# Side-chain preferences of an antibody Fv against a DUF1902 protein

The starting design is an antibody Fv modelled against a DUF1902 domain-containing protein from Campylobacterales, with CDR-H3 lying along a target strand. All binding outcomes here, like the structures, are computed rather than measured. Numbering is sequential along each chain.

Target: MPAIFTANVEESDNDTWVIRLTDTEDTRQVICKDMDDFSKQLALMSEDYGSDIEVQWSKDDDVTDEHFYELHQQMAKIKEDLDLDD

Starting design: VH: EVQLVQSGAEVKKPGASVKVSCKASGYRFNIYPMHWVRQAPGQGLEWIGGIRLLNDEIKYRQKFQGRVTMTADTSTSTVYMELSSLRSEDTAVYYCARGNRKINPYSIRSAGVVWGQGTLVTVSS VL: DVQVTQSPSSLSASVGDRVTITCRSSQSILNRRGRSSLSWYLHKPGKAPQLLIYEVSNRASGVPDRFSGSGSGTDFTLTISSLQPEDFATYYCMQGLGTTGTFGQGTKVEIK

Predicted complex (target, then binder):
């Protein structure tokens, strides 16, 4: 069974957004400023896990369409190692 | 494609130092730790140390404390291991190894270890 | 440091035999989820080590189902249910590769 993390997109100061990353096993939580930071924090928080990790994404209702689009553009820039069959 | 390409074989005299490089490609270099492992002739695998590139934390096996230095150059995606005060028992094949955690925004999958091709270091008089 | 010790150090077996290799850690190796990051590797001279089993019992991609792992806490086993000619190699258990790595001393399996 994979370990479950949640990632919630939130509006922040100065027309910016952040990601609240939570480990559901022990409730540890960190605020990530962008997708690079998210990837680093996810790797660090899960380093001693030997299992697969699943990330469940959500967003606050007030997250703008522009910010959600920016998030997805940053996701596209991150190299994906996961080999998914359809 | 994830690849770890190491520098070539070295022949050294006792008391010298050797610096082995490991150039990474095909992944985001600084989110994965890098480890160095060696195998002497007729011996098992021996972990030397590792560097957690996320926060520059370095750990060495105690028997190598004081003789080993690990560094990284993020601009070239290269990790180095330097071993000093070489002895004949340091003759071995040296490997860099990265944990094979496939990371994307939705998941991490564990698939073992990615290994470099190995670098033979021979220490002889 | 956590130490891991394998037994036996070597063995000889025939094709078709069931082979069992054990690995014992000096202390319980459980992560935050109560699971052990213990792996088994196959190593042949001149080749990089090949992952067989991760997180105690998960078979790596492409590994035949004759390889299985079990155990918990401090005691772990690798089982080859029916030894094949290509299985002669040295086998290692390994704890970690997150912050540190710890290898057992290896078990050499020779085919009679």
């Amino acid at each position: 069974m994979p370990a479950i993390f949640t990632a919630n997109v939130e509006e922040s100061d100065n027309d910016t957004w952040v990601i609240r990353l939570t480990d559901t096993e022990d409730t540890r939580q960190v605020i990530c400023k962008d997708m690079d930071d998210f990837s680093k924090q996810l790797a660090l928080m899960s380093e001693d896990y030997g299992s697969d990790i699943e990330v469940q994404w959500s967003k606050d209702d007030d997250v703008t369409d522009e910010h959600f689009y920016e998030l997805h553009q940053q996701m596209a820039k991150i190299k994906e190692d996961l080999d998914l069959d359809d | 494609e994830v690849q770890l390409v190491q520098s070539g074989a070295e022949v050294k005299k006792p008391g010298a130092s050797v610096k082995v490089s490991c150039k990474a490609s095909g992944y985001r270099f600084n989110i994965y730790p890098m480890h160095w492992v060696r195998q002497a002739p007729g011996q098992g695998l021996e972990w030397i140390g590792g560097i957690r590139l996320l926060n520059d934390e370095i750990k060495y096996r105690q028997k190598f404390q004081g003789r080993v230095t690990m560094t990284a150059d993020t601009s070239t995606s290269t990790v180095y291991m330097e071993l000093s005060s070489l002895r004949s028992e340091d003759t071995a094949v040296y490997y860099c190894a990265r944990g094979n955690r496939k990371i994307n925004p939705y998941s991490i999958r564990s698939a073992g270890v990615v290994w470099g091709q190995g670098t033979l270091v021979t220490v002889s008089s | 440091d956590v130490q891991v010790t394998q037994s036996p150090s070597s063995l000889s077996a025939s094709v078709g035999d069931r082979v069992t290799i054990t690995c014992r850690s000096s202390q319980s190796i459980l992560n935050r989820r109560g699971r052990s990051s213990l792996s088994w590797y196959l190593h042949k001279p001149g080749k990089a080590p090949q992952l067989l089993i991760y997180e105690v019992s998960n078979r790596a991609s492409g590994v035949p189902d004759r390889f299985s792992g079990s155990g918990s806490g401090t005691d772990f086993t690798l089982t080859i249910s029916s030894l094949q000619p290509e299985d002669f190699a040295t086998y290692y258990c390994m704890q970690g590769l997150g912050t540190t790595g710890t290898f057992g001393q290896g078990t050499k399996v020779e085919i009679k």

Heavy-chain Pro105, Tyr106 and Ile108 hydrogen-bond through their backbones to target Trp57, Val55 and Ile53, their side chains meeting a hydrophobic surface. Heavy-chain Arg28 and Arg52 form salt bridges with Asp36 and Glu47 on a target helix, while the light chain covers the region around target Asp48 to Ser51. Each variant is built on and compared with the template, the best design so far.

1. Heavy-chain Ile31 to Gln and Arg101 to Gly together rank far worse than the starting design. Ile31 grazes the target helix at Ser39, Lys40 and Ala43, while Arg101 hydrogen-bonds to target Ser46. The variant has no reliable pose. Losing the arginine's hydrogen bonds is a plausible cause, but the mutations cannot be separated.

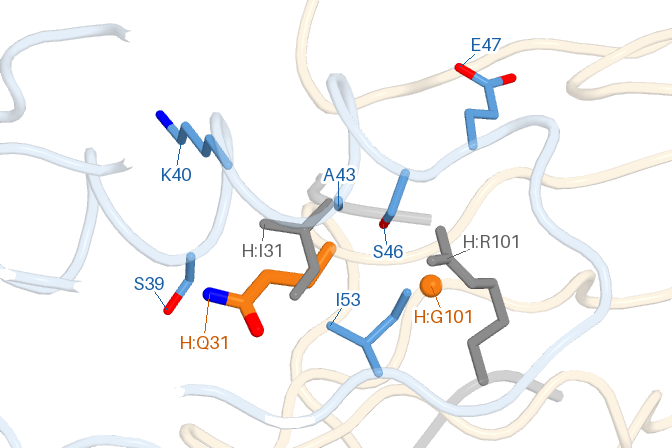
Heavy-chain Arg101 to Gly and Ile31 to Gln, overlaid on the template's pose, with old side chains gray, new ones orange and target residues, including Ser39, Lys40 and Ser46, blue. These views use one predicted model apiece and draw its polar contacts as dashes; the discussion ignores those that don't recur across predictions.

2. With heavy-chain Lys102 to Asn, predicted affinity is much lower. This CDR-H3 lysine rests against target Asp81, near the acidic C-terminus. Asparagine is shorter and neutral, so lost reach or charge attraction may explain why the complex becomes uncertain.

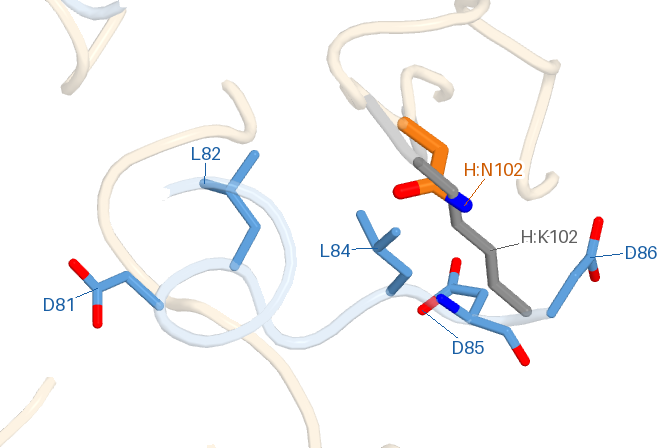
Heavy-chain Lys102 to Asn beside target Asp81, Leu82 and Asp86.

3. Heavy-chain Leu54 to Ile strengthens the modelled interaction. Either side chain at this CDR-H2 position lies against target Lys40 and Leu44; elsewhere, light-chain Asn31 loses its hydrogen bond to the backbone of target Asp48. The contacts do not explain the gain, although branching nearer the backbone may suit this helical surface. This variant becomes the template.

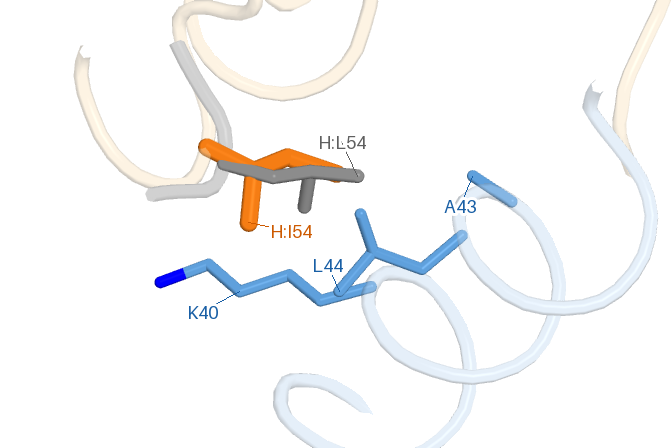
Heavy-chain Leu54 to Ile with target Lys40, Ala43 and Leu44.

4. Heavy-chain Ile54 to Val and Tyr106 to Phe give a variant predicted to bind better. Valine still meets target Lys40 and Leu44, and phenylalanine keeps the backbone bond to target Val55 and the contact with Trp57. Heavy-chain Arg28 and Ile31 gain packing against target Ile78 and Ser39 respectively, and light-chain Glu55 picks up a hydrogen bond to the target Ser51 backbone. A ring without a hydroxyl may suit the hydrophobic surroundings, though neither mutation is isolated. Both are carried forward.

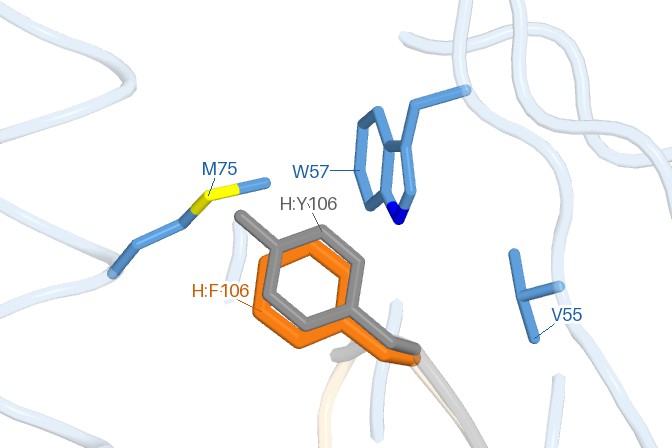
Heavy-chain Tyr106 to Phe among target Val55, Trp57 and Met75.

5. Combining heavy-chain Ile31 to Leu, Phe106 to Tyr and Val113 to Ser greatly weakens the modelled interaction, leaving no dependable pose. In the template, Ile31 touches target Ser39 and Lys40, Phe106 meets Val55 and Trp57, and Val113 has no consistent target contact. Tyrosine was accommodated earlier, which suggests a cost from the changed branching at 31 or an indirect effect of serine on CDR-H3.

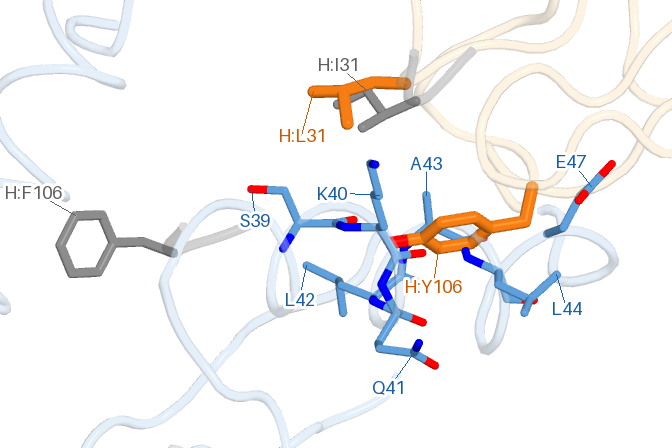
Heavy-chain Phe106 to Tyr and Ile31 to Leu, overlaid on the template's pose, with target Ser39 through Leu44 and Glu47.

6. Heavy-chain Arg109 to Gly ranks far worse. The CDR-H3 arginine lies against target Asp52 and hydrogen-bonds to the Ile53 backbone; without it, the Fv cannot be placed with confidence. Glycine removes a positive side chain beside an acidic strand and may also loosen the loop.

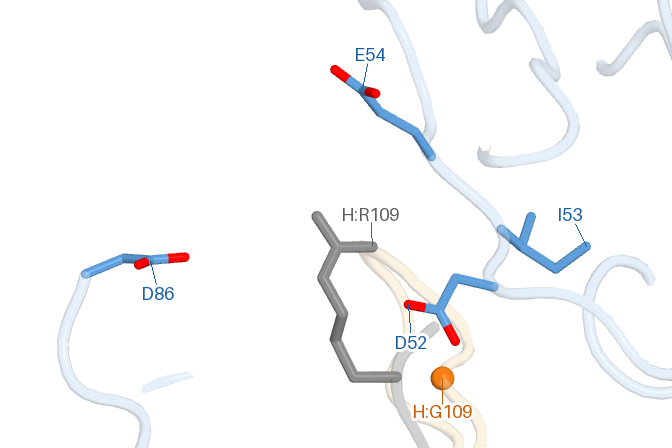
Heavy-chain Arg109 to Gly near target Asp52, Ile53 and Glu54.

7. For heavy-chain Arg52 to Lys and Arg109 to His with light-chain Glu55 to Tyr, predicted affinity is far lower. The original residues supply, respectively, a salt bridge to target Glu47, contacts with Asp52 and Ile53, and a hydrogen bond to the Ser51 backbone. The new contacts are uncertain. Mostly neutral histidine probably replaces arginine poorly, but any of the mutations could contribute.

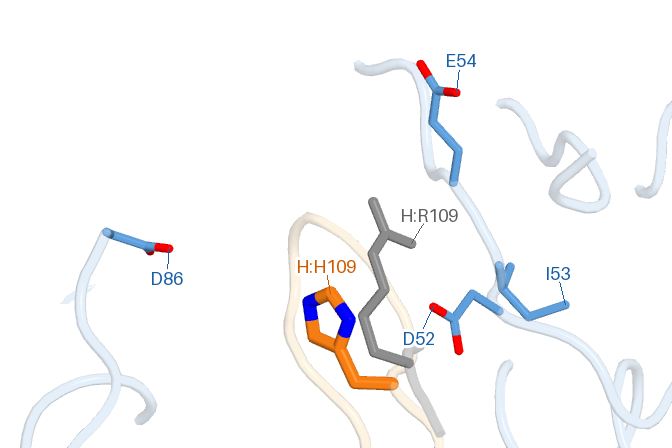
Heavy-chain Arg109 to His with target Asp52, Ile53 and Glu54.

8. The variant with heavy-chain Asn30 to Glu is predicted to bind much worse. Asn30, in CDR-H1, only brushes target Lys40. Glutamate might be expected to pair with that lysine, yet no convincing pose emerges. The contacts offer no explanation, though added negative charge may be unfavorable against so acidic a target.

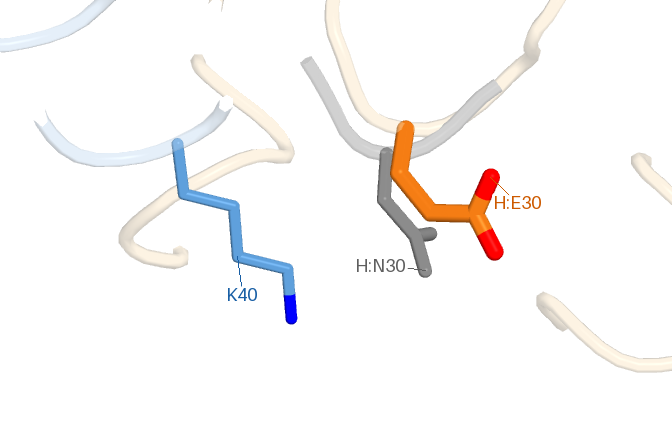
Heavy-chain Asn30 to Glu, overlaid on the template's pose, beside target Lys40.

9. On changing heavy-chain Lys102 to His, the modelled interaction gets much weaker. In the current template, the lysine forms a salt bridge with target Asp86. Histidine, like asparagine before it, leaves the binding geometry unresolved, suggesting that the acidic tail favors a long, positively charged partner.

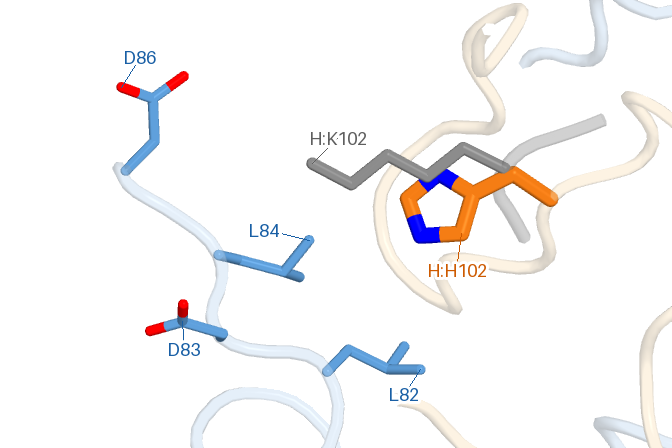
Heavy-chain Lys102 to His near target Asp83, Leu84 and Asp86.

10. Heavy-chain Ile108 to Leu and Ser110 to Ala, together with light-chain Glu55 to Met, rank far worse. Ile108 nestles against target Leu42 and Ile53, the Ser110 backbone bonds to target Asp52, and Glu55 engages target Gly50 and Ser51. Altered hydrophobic shape and lost polar groups could both matter, but there is no trustworthy pose to distinguish them.

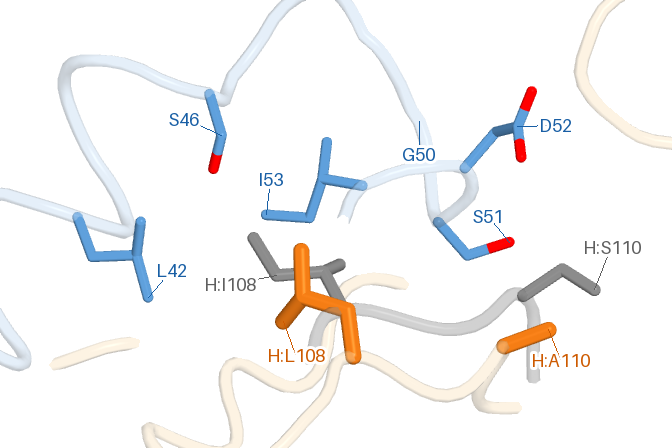
Heavy-chain Ile108 to Leu and Ser110 to Ala with target Leu42, Asp52 and Ile53.

11. Heavy-chain Gly26 to Ala and Arg109 to Ala, plus light-chain Leu97 to Ile, lower predicted affinity sharply and leave the Fv's placement uncertain. Gly26 and Leu97 make only glancing contact with target Asp81 and Asp48 respectively. Removing the arginine from target Asp52 and Ile53 is the likeliest cause, given the result with glycine alone.

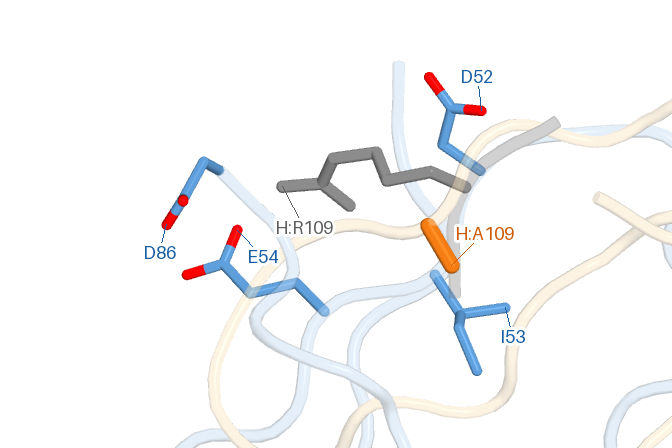
Heavy-chain Arg109 to Ala beside target Asp52, Ile53 and Glu54.

12. With heavy-chain Ser107 to Arg and light-chain Arg32 to His and Ser37 to Phe, predicted affinity is far higher. In CDR-L1, histidine gives up a salt bridge to target Asp26 but avoids the like charge of target Arg28 and hydrogen-bonds to Asp48. Phenylalanine covers target Asp48, Tyr49 and Gly50, where serine merely skimmed Asp48. Heavy-chain Arg107 makes little contact, though its charge may complement the acidic surroundings. Heavy-chain Lys102 and Arg109 gain salt bridges to target Asp83 and Asp52, and Arg101 shifts a hydrogen bond from the target backbone at Ser46 to Gly50. No single mutation can be credited, and all three enter the template.

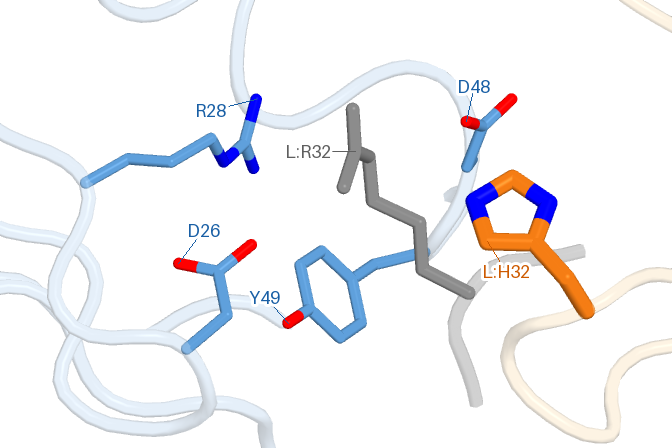
Light-chain Arg32 to His among target Asp26, Arg28, Asp48 and Tyr49.

13. Pairing heavy-chain Phe106 to Met with light-chain Arg33 to Gln makes the modelled interaction much weaker, with no settled pose. Phe106 sits against target Trp57 and Met75, while Arg33 forms a salt bridge with target Asp26 and a hydrogen bond to Tyr49. Loss of the flat ring, the charge or both may be responsible.

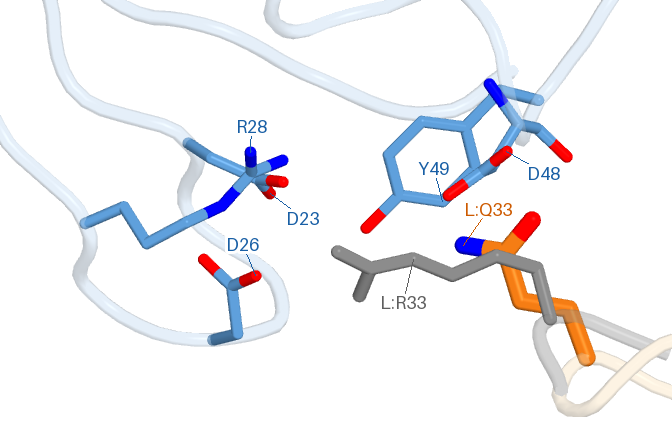
Light-chain Arg33 to Gln, overlaid on the template's pose, near target Asp26, Arg28 and Tyr49.

14. Heavy-chain Ile108 to Leu, on its own, ranks far worse. Leucine retains the backbone bond and packing with target Ile53 but loses contact with Leu42 and Ser51. Heavy-chain Arg109 also loses its bond to the target Ile53 backbone, although new hydrogen bonds form elsewhere. Because the two side chains are isomers, the site appears to select for shape as well as hydrophobicity.

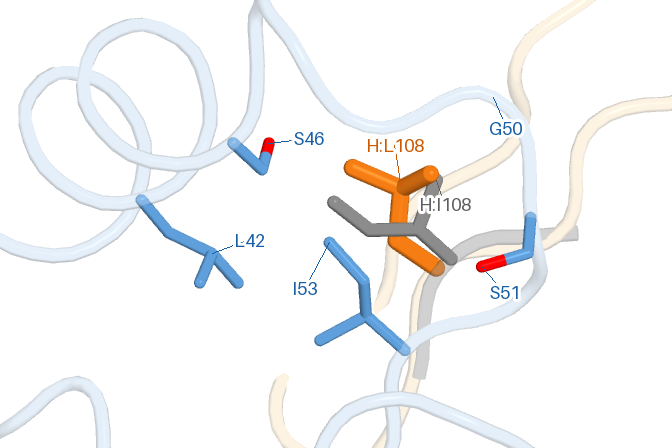
Heavy-chain Ile108 to Leu with target Leu42, Ser51 and Ile53.

15. A variant carrying heavy-chain Arg107 to Tyr and light-chain Arg33 to Phe is predicted to bind much worse. Arg107 lightly touches the target strand and Asp86, and Arg33 pairs with target Asp26. The aromatic replacements cannot be located reliably. As in variant 13, losing that salt bridge may outweigh any relief of repulsion from target Arg28, though position 33 is never changed alone.

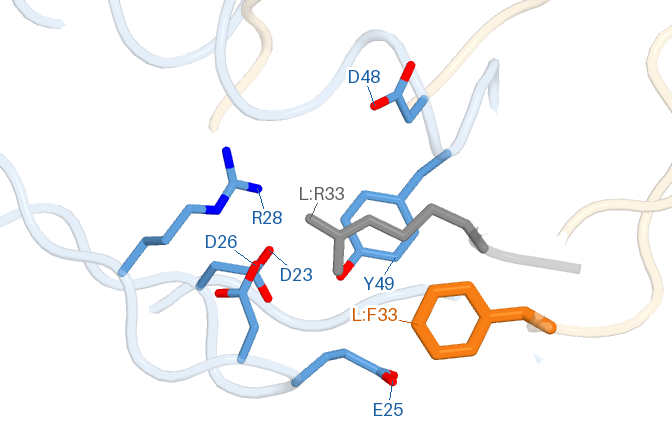
Light-chain Arg33 to Phe, overlaid on the template's pose, beside target Asp26, Arg28 and Tyr49.

The best design overall is variant 12, which ranks far better than the start and has a confidently predicted interface. It carries heavy-chain Val54, Phe106 and Arg107 with light-chain His32 and Phe37.

Final design: VH: EVQLVQSGAEVKKPGASVKVSCKASGYRFNIYPMHWVRQAPGQGLEWIGGIRLVNDEIKYRQKFQGRVTMTADTSTSTVYMELSSLRSEDTAVYYCARGNRKINPFRIRSAGVVWGQGTLVTVSS VL: DVQVTQSPSSLSASVGDRVTITCRSSQSILNHRGRSFLSWYLHKPGKAPQLLIYEVSNRASGVPDRFSGSGSGTDFTLTISSLQPEDFATYYCMQGLGTTGTFGQGTKVEIK

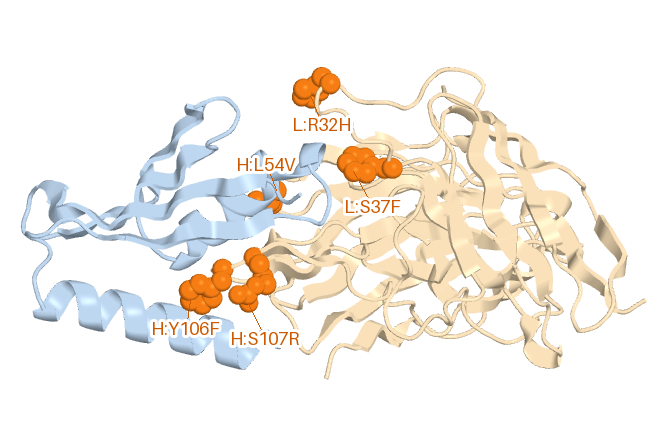
The final complex, with the target pale blue, the binder pale orange and side chains that differ from the start as orange spheres.

The predictions favor a binder whose CDR-H3 pairs with the target strand at Ile53 and Val55, with heavy-chain Pro105 and Phe106 on the hydrophobic surface around target Met35, Trp57 and Met75, and isoleucine at heavy-chain 108 reaching target Leu42. Around this core they favor long, positive side chains facing target acids, most clearly heavy-chain Lys102 and Arg109 and, less certainly, heavy-chain Arg28 and Arg52 and light-chain Arg33. The target helix appears to suit β-branched hydrophobic residues at heavy-chain 54 and perhaps 31, along with hydrogen bonding from heavy-chain Arg101. Light-chain His32 and Phe37, near target Asp48, are supported as a set with heavy-chain Arg107. The clearest changes to avoid, by prediction, are all in the heavy chain: removing the positive side chain at 102 or 109, placing glutamate at 30, and exchanging isoleucine for leucine at 108.